A minibinder against bacterial arsenate reductase

The starting design is an 85-residue helical minibinder that sits against a bacterial arsenate reductase through its third and fourth helices.

Target sequence: MKNQILHNPRCSKSRAALELLNQREVDVAVVDYQQNPPGKDELREILRLLDKKPLEVIRVNDGLFSELGLAEDNGYSDEQWLDVLAAHPGLLERPIVIYNGKAAIGRPIENVMAIL

Starting binder sequence: SERKRRQREIAERLRPIVQRIMDAKAAGREEEAERLLAELAERLRAEGFTEKQIRHVYVHVKIPAENGKPDAVEKALHVIKYEMQ

Structure prediction before any mutation:
């Protein structure tokens, strides 16, 4: 999987992570994941690198989650949550940095520093 | 409101095919369920749903159908109405 940041330019944490990468001269592809969303296979690899289940990277406190009638305890399998993420990239937590076979969510930013 | 009344009317017209999808899944009739999901997509296009909206509805019909939960039809119709906003 290529070195990249899954980036939302409207998100201050996402901008901070990108700025950190630039300051450290770490060259990664900048991916606006809402415009160019990862497919299911890419999501599986990202989750493997993060060592996280799909529900752990879903923004469950976002209005979209409740507006879709979703709940954390609705009995969905990991595969079903992955289907939800693939259909609704706006639910994906951000930023996610992928660098040299490691991944981190930039919340807090120290997680990104730890993989550089 | 007039918009909410139209949303309910469309959802009620679609209820029978959503119910047939749930019934087919519960009976293990996977090929029939997939055919009905494709038919649902065509009917949503006829109601003016975009391809993006159809993909959104699809995942929220498919998953409740797989799980066989007692409220699966109402949850699917909820998302259909939500996408019309």
């Amino acid at each position: 999987m290529k070195n990249q940041i899954l980036h939302n330019p409207r998100c201050s944490k996402s901008r901070a992570a990108l700025e950190l990468l630039n300051q450290r001269e770490v060259d990664v592809a900048v991916v606006d994941y809402q415009q160019n969303p990862p497919g299911k296979d890419e999501l599986r690899e990202i989750l493997r690198l993060l060592d996280k289940k799909p529900l752990e990277v879903i923004r469950v406190n976002d209005g979209l989650f409740s507006e879709l009638g979703l709940a954390e305890d609705n009995g969905y399998s990991d595969e079903q949550w992955l289907d939800v993420l693939a259909a609704h990239p706006g639910l994906l937590e951000r930023p996610i940095v992928i660098y040299n076979g490691k991944a981190a969510i930039g919340r807090p930013i120290e997680n990104v520093m730890a993989i550089l | 409101s007039e918009r909410k009344r139209r949303q309910r009317e469309i959802a009620e017209r679609l209820r029978p095919i959503v119910q047939r999808i749930m019934d087919a899944k519960a009976a293990g009739r996977e090929e029939e369920a997939e055919r009905l999901l494709a038919e649902l997509a065509e009917r949503l296009r006829a109601e003016g749903f975009t391809e993006k909206q159809i993909r959104h509805v699809y995942v929220h019909v498919k998953i409740p159908a797989e799980n066989g939960k007692p409220d699966a039809v109402e949850k699917a119709l909820h998302v259909i109405k939500y996408e019309m906003q």

On binder helix 3, His56 and His60 engage target His88, with His56 also hydrogen-bonding to the backbone of target Ala87 and His60 resting on target Leu68 and Leu70. Binder Val59 lies against target Asp83 and Ala87, and binder Lys62 forms a salt bridge with that aspartate. Binder Ile63 covers target Tyr76 and Gln80, while binder Glu66 and Asn67 hydrogen-bond to the same glutamine. On helix 4, His78 and Tyr82 hydrogen-bond to target Glu67, and the tyrosine also lies across target Leu64 and Leu68.

All structures and outcomes here are computed from models of the interface, not measured. Mutations are made in the binder, and each mutant is built on and compared with the reference, the best design up to that point.

Mutant 1. Predicted effect on affinity, E34R with K62R: beneficial. Arg62 keeps the salt bridge that lysine made to target Asp83, and its guanidinium group may hold the carboxylate better. Binder Val59 shifts from target Asp83 and Ala87 onto Val84, and binder His56 settles against target Ala87. Position 34, on helix 2, is outside the interface, but its share of the gain cannot be separated. Both mutations enter the reference.

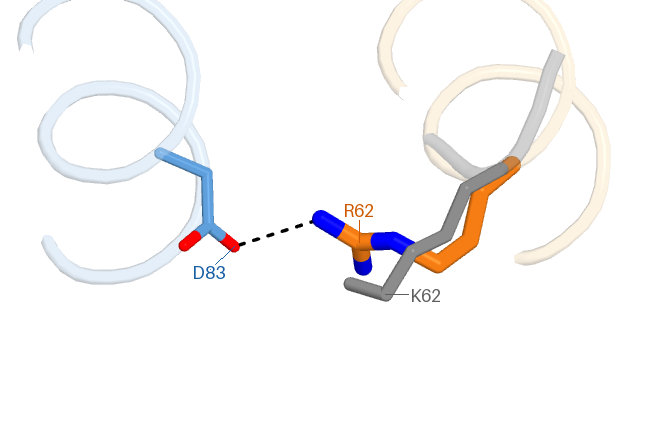
K62R beside target Asp83, with the old side chain in gray, the new one in orange and the target residue in blue. These views use one predicted model apiece and draw its polar contacts as dashes; the text follows the consensus of the predictions, so the two can differ.

Mutant 2. With V59I and E66R installed, the design is predicted to be a far inferior binder. It cannot be placed reliably on the target. Isoleucine may crowd the spot where Val59 meets target Val84, and arginine reverses the charge of a hydrogen-bond partner of target Gln80. Either could be responsible.

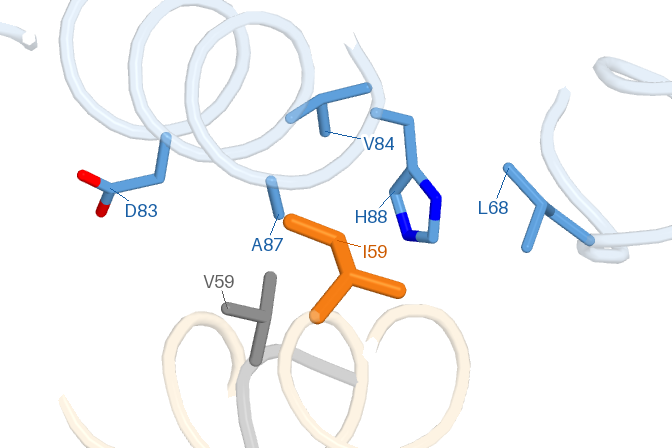
V59I with target Leu68, Asp83, Val84, Ala87 and His88.

Mutant 3. The H56N and N67Y mutant shows much poorer computed binding, and its position on the target is uncertain. Asparagine lacks the ring that His56 lays against target Ala87 and His88. Further along helix 3, a bulky tyrosine replaces the small amide that bonds to target Gln80, so both ends of the contact strip are altered together.

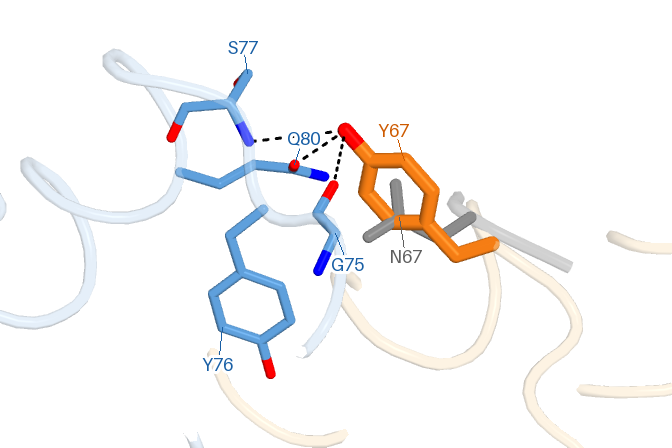
N67Y with target Gly75, Tyr76, Ser77 and Gln80.

Mutant 4. The likely effect of R62Q with V79I is that predicted binding gets much weaker. No dependable complex emerges. Neutral glutamine cannot form the salt bridge to target Asp83, which is a plausible cause, although the enlargement of binder Val79, which only grazes target Leu68, may contribute.

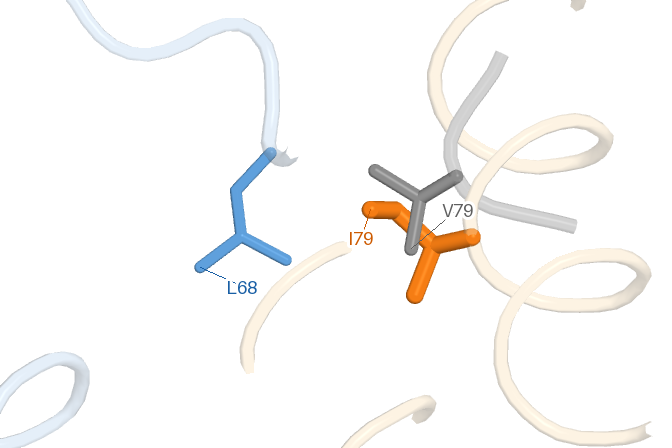
V79I beside target Leu68.

Mutant 5. Expected effect on affinity, Q7E with A26K: beneficial. Both positions are on helix 1 and have no lasting contact with the target before or after, so the contacts do not explain the gain. The pair is carried forward.

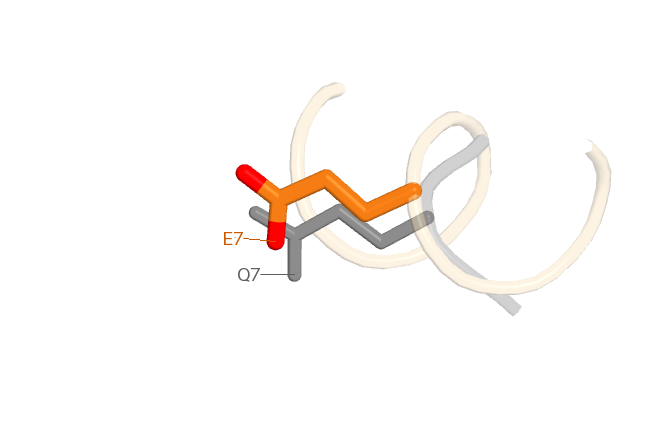
Q7E, with no target residue near enough to draw.

Mutant 6. With K69Y and E83H installed, the model expects a far inferior binder, with no well-defined placement. Binder Lys69, in a loop, brushes target Asn74, and binder Glu83, on helix 4, brushes target His88. Both trade a flexible charged side chain for a ring, but such faint contacts say little about why the loss is so large.

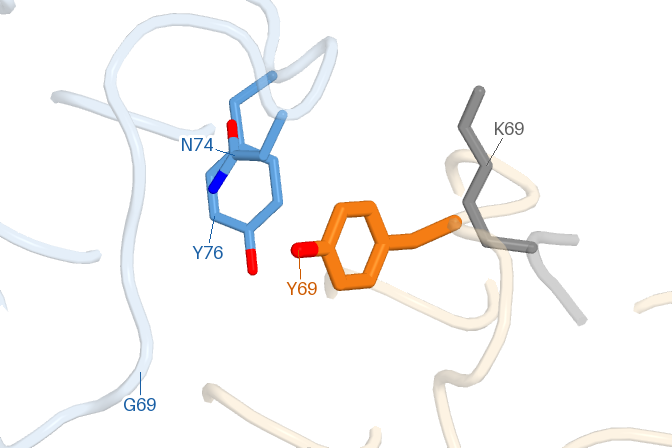
K69Y laid onto the reference pose, with target Gly69, Asn74 and Tyr76.

Mutant 7. The A33Y mutant shows much better predicted binding. Neither alanine nor tyrosine at this helix 2 position engages the target, and a hydrogen bond from binder Lys75 to the backbone of target Gly69 actually disappears. The contacts do not account for the gain, though the larger side chain might steady the binder's own fold. This mutant becomes the reference.

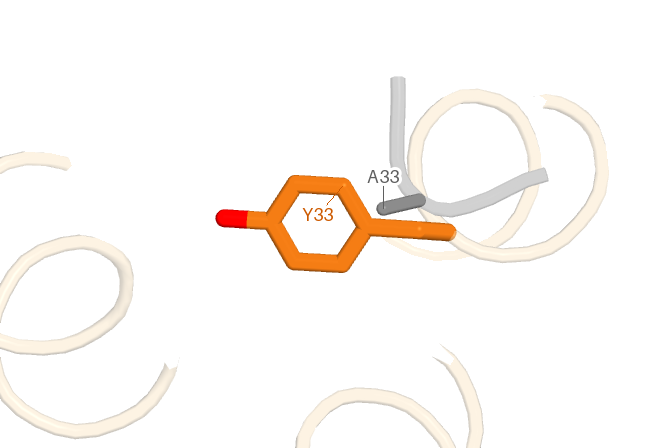
A33Y, with no target residue within drawing range.

Mutant 8. The expected effect of V59Q is that binding gets much weaker. The binder no longer docks convincingly. Val59 makes a nonpolar contact with target Val84, and glutamine brings a longer, polar side chain there. As the only mutation, it suggests that this spot needs something compact and hydrophobic.

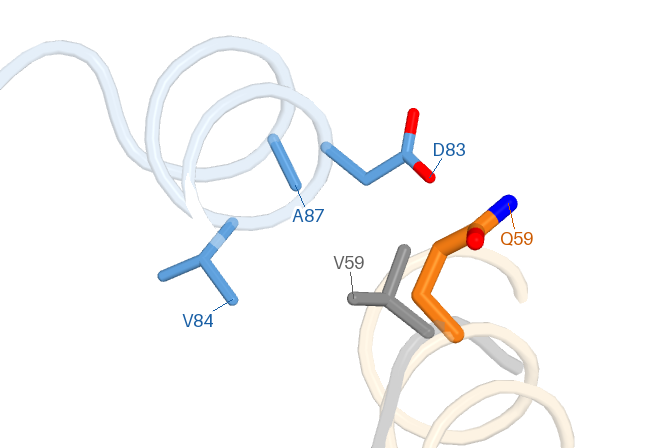
V59Q laid onto the reference pose, with target Asp83, Val84 and Ala87.

Mutant 9. Predicted effect on affinity, R62V: strongly detrimental. Short, uncharged valine loses the salt bridge to target Asp83 and makes no contact in its place. Binder Val59 picks up target Ala87, but binder His78 slips off target Leu68, which it touches in the reference. This lone mutation supports the need for a long, positive side chain at 62.

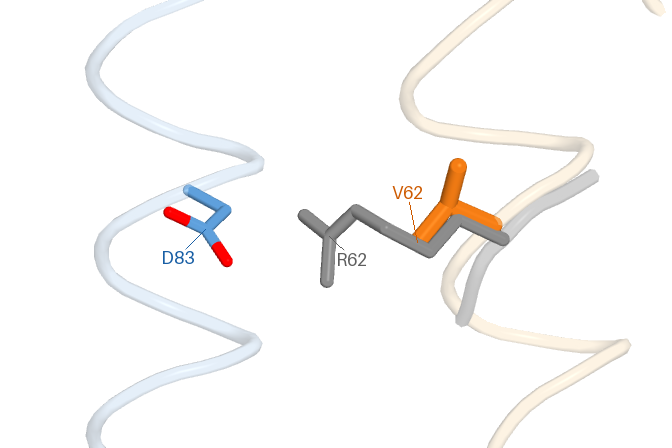
R62V beside target Asp83.

Mutant 10. With A38R installed, the design is predicted to be a roughly equivalent binder. Position 38, on helix 2, stays clear of the target with either side chain, which may be why a large charged residue is tolerated. The reference keeps alanine.

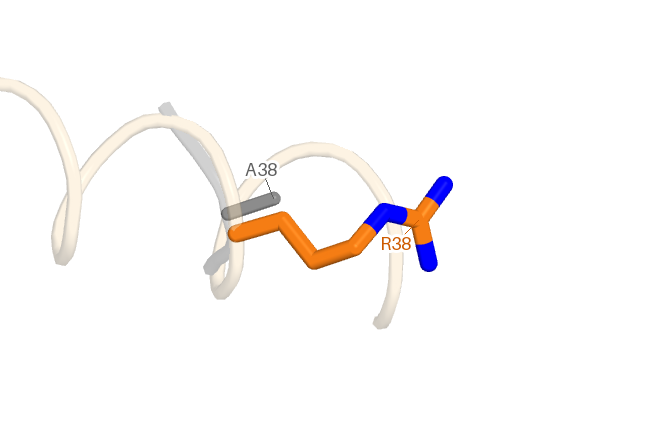
A38R, with no target residue close enough to show.

Mutant 11. The I63G mutant shows much poorer modelled binding. Glycine removes the side chain covering target Tyr76 and Gln80, leaving a backbone hydrogen bond to Gln80. Binder Glu66 loses its bond to that glutamine, and binder His78 leaves target Leu68. Binder His60 gains contact with Leu68, and binder Asn67 and Lys75 bond to the backbones of target Gly75 and Gly69 respectively, but these apparently cannot replace the hydrophobic bulk.

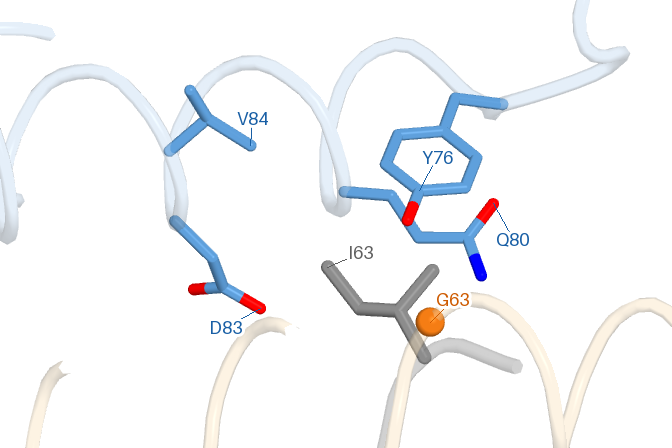
I63G with target Tyr76, Gln80, Asp83 and Val84.

Mutant 12. The likely effect of E66Q with V79S is that computed binding gets much weaker. Gln66 still hydrogen-bonds to target Gln80, though without a charge, while Ser79 gives up valine's light touch on target Leu68. Binder His78 also loses Leu68, and binder Val59 gains target Ala87 as binder His56 stops resting on it. The lost charge or looser packing around helix 4 could each be the cause.

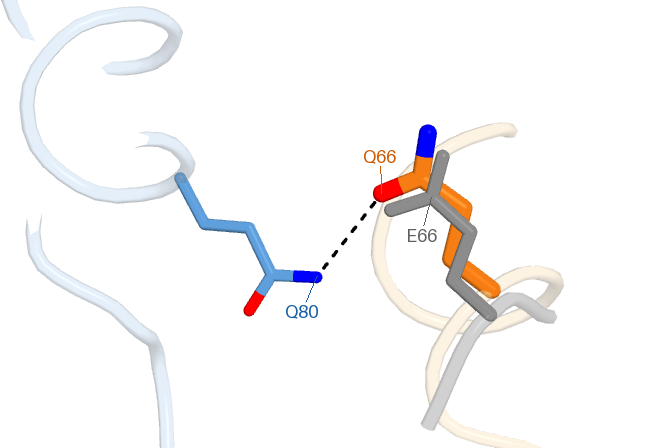
E66Q beside target Gln80.

Mutant 13. Expected effect on affinity, K75P: strongly detrimental. Lys75 only skims target Asn74 and Tyr76, and proline engages neither. Proline also lacks a backbone NH and may distort helix 4, which would fit binder His78 losing its contact with target Leu68.

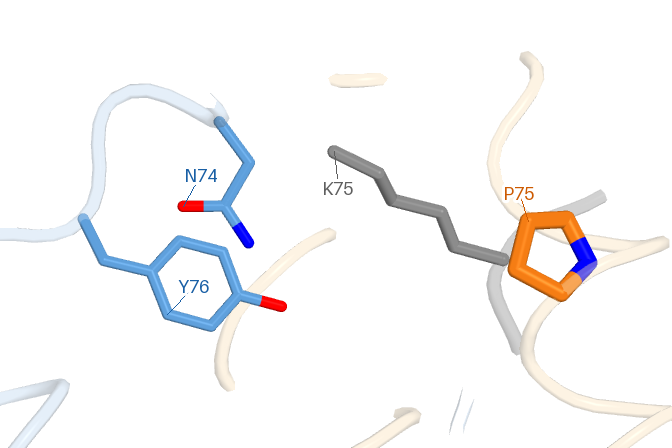
K75P with target Asn74 and Tyr76.

Mutant 14. With K69R and Y82D installed, the prediction is a far inferior binder that finds no trustworthy position. In the current reference, Lys69 hydrogen-bonds to the backbone of target Asn74, which arginine could in principle also do. Y82D is the harsher chemical change, taking the ring off target Leu64 and Leu68 and putting a negative charge near target Glu67, but its effect is not isolated.

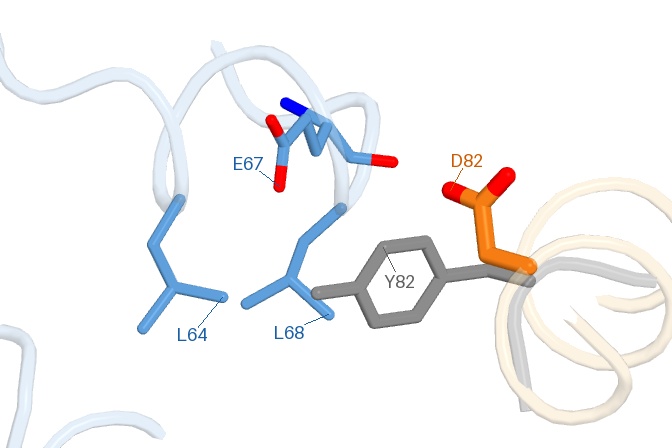
Y82D laid onto the reference pose, with target Leu64, Glu67 and Leu68.

Mutant 15. The K75L and Y82N mutant shows much poorer predicted binding, and how it would sit is unresolved. Leucine removes a charge near target Asn74 and Tyr76. Asparagine is probably too short and polar to cover target Leu64 and Leu68 as Tyr82 does. It is also neutral, so repulsion from target Glu67 cannot be a shared explanation for the position 82 mutants.

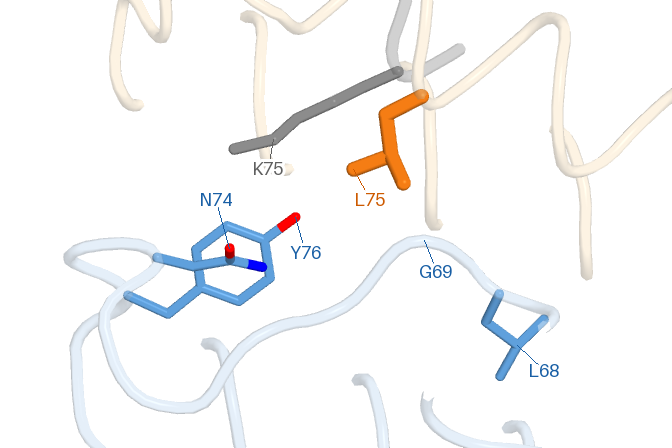
K75L with target Leu68, Gly69, Asn74 and Tyr76.

Mutant 16. The modelled effect of I63N is that binding gets much weaker. Asn63 still lies against target Tyr76 and Gln80 and adds hydrogen bonds to Gln80, while binder Asn67 bonds to the backbone of target Gly75. As with glycine, however, binder Glu66 lets go of Gln80 and binder His78 of target Leu68. Position 63 appears to need nonpolar bulk more than hydrogen bonds.

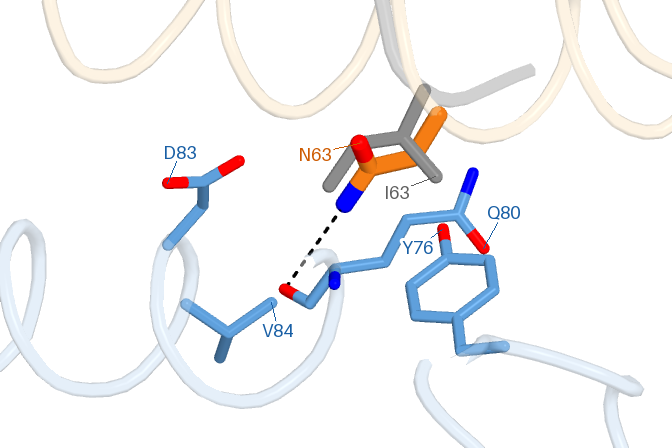
I63N with target Tyr76, Gln80, Asp83 and Val84.

Mutant 17. Predicted effect on affinity, V59I with E66M: strongly detrimental. The complex is too uncertain to read contacts from. Methionine lacks the carboxylate that bonds to target Gln80, and isoleucine again adds bulk beside target Val84. Both V59I mutants also replace Glu66, so the blame cannot be assigned.

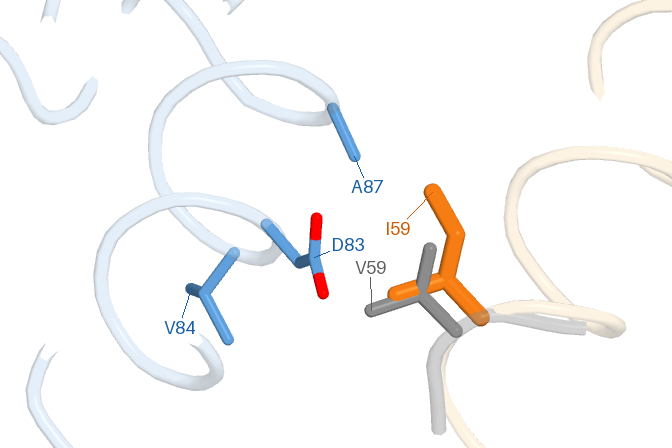
V59I laid onto the reference pose, with target Asp83, Val84 and Ala87.

Mutant 18. With N67L and Y82Q installed, the design is expected to be a far inferior binder. Leu67 trades the hydrogen bond to target Gln80 for contact with target Tyr76. Gln82 merely grazes target Glu67, losing the tyrosine's hydrogen bond and its cover of target Leu64 and Leu68. Binder His78 leaves Leu68 too, and the return of binder Lys75's bond to target Gly69 does not compensate.

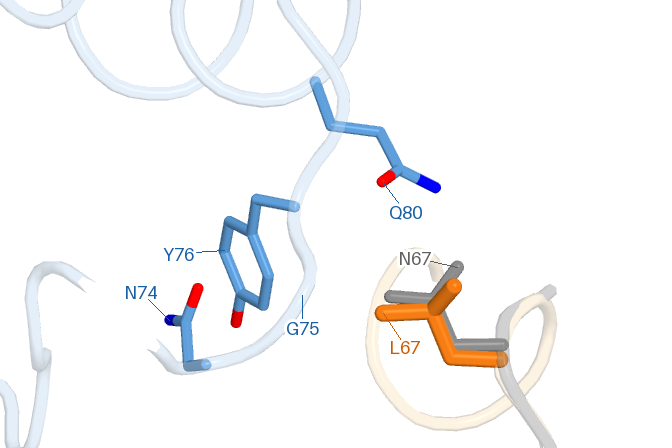
N67L with target Asn74, Gly75, Tyr76 and Gln80.

Mutant 19. The H60R and R62A mutant shows much poorer computed binding, with no credible docked arrangement. Arginine replaces a compact ring that rests on target Leu70 and bonds to target His88. Alanine removes the salt bridge to target Asp83, and given R62V, that could be enough by itself.

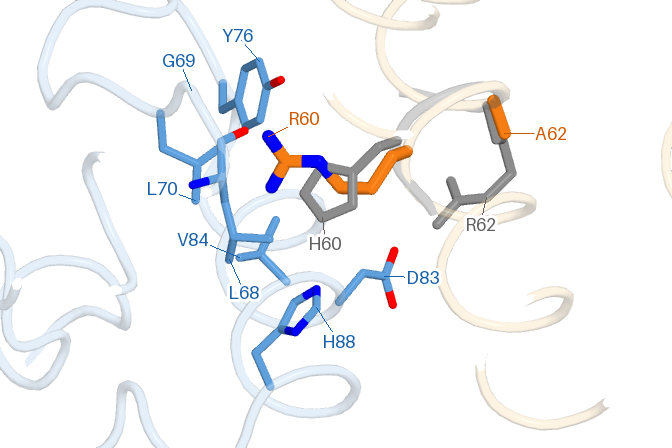
H60R and R62A laid onto the reference pose, with target Leu68, Gly69, Leu70, Tyr76, Asp83, Val84 and His88.

The best design overall is mutant 7, which carries Q7E, A26K, A33Y, E34R and K62R. It has a confidently modelled interface and is predicted to bind far better than the starting design, although only Arg62 among its mutated residues touches the target.

Final binder sequence: SERKRREREIAERLRPIVQRIMDAKKAGREEEYRRLLAELAERLRAEGFTEKQIRHVYVHVRIPAENGKPDAVEKALHVIKYEMQ

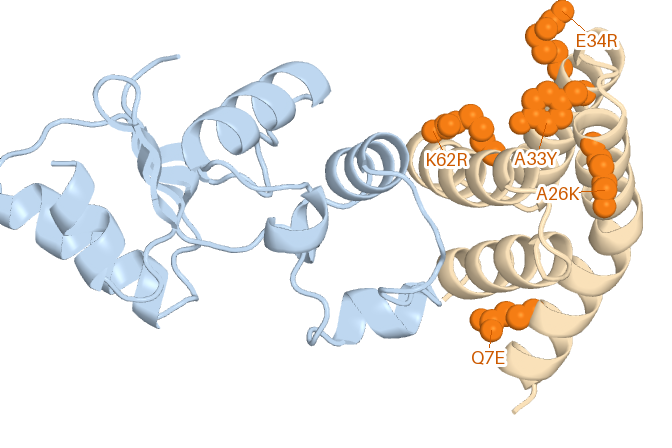
The final complex, with the target in pale blue, the binder in pale orange and the side chains that differ from the start as orange spheres.

Against this target, the predictions favor a helix 3 with a compact hydrophobic valine at 59 against target Val84, a long positive side chain at 62 for target Asp83, and nonpolar bulk at 63 over target Tyr76 and Gln80. Single mutations support each of these. Evidence from paired mutations, which is less direct, favors keeping the histidines at 56 and 60 around target His88, Glu66 and Asn67 as polar partners for target Gln80, and Tyr82 across target Leu64, Glu67 and Leu68. Binder His78 also seems best kept against target Leu68, since that contact vanishes in every weaker mutant with a readable interface.

The predictions disfavor a polar residue at 59, a neutral one at 62, glycine or asparagine at 63, proline at 75 and, more tentatively, smaller polar residues at 82. Extra hydrogen bonds do not appear to make up for lost hydrophobic packing. The favored course is to preserve the chemistry of the binding face and vary helices 1 and 2, where tyrosine at 33 gives the largest predicted gain without touching the target.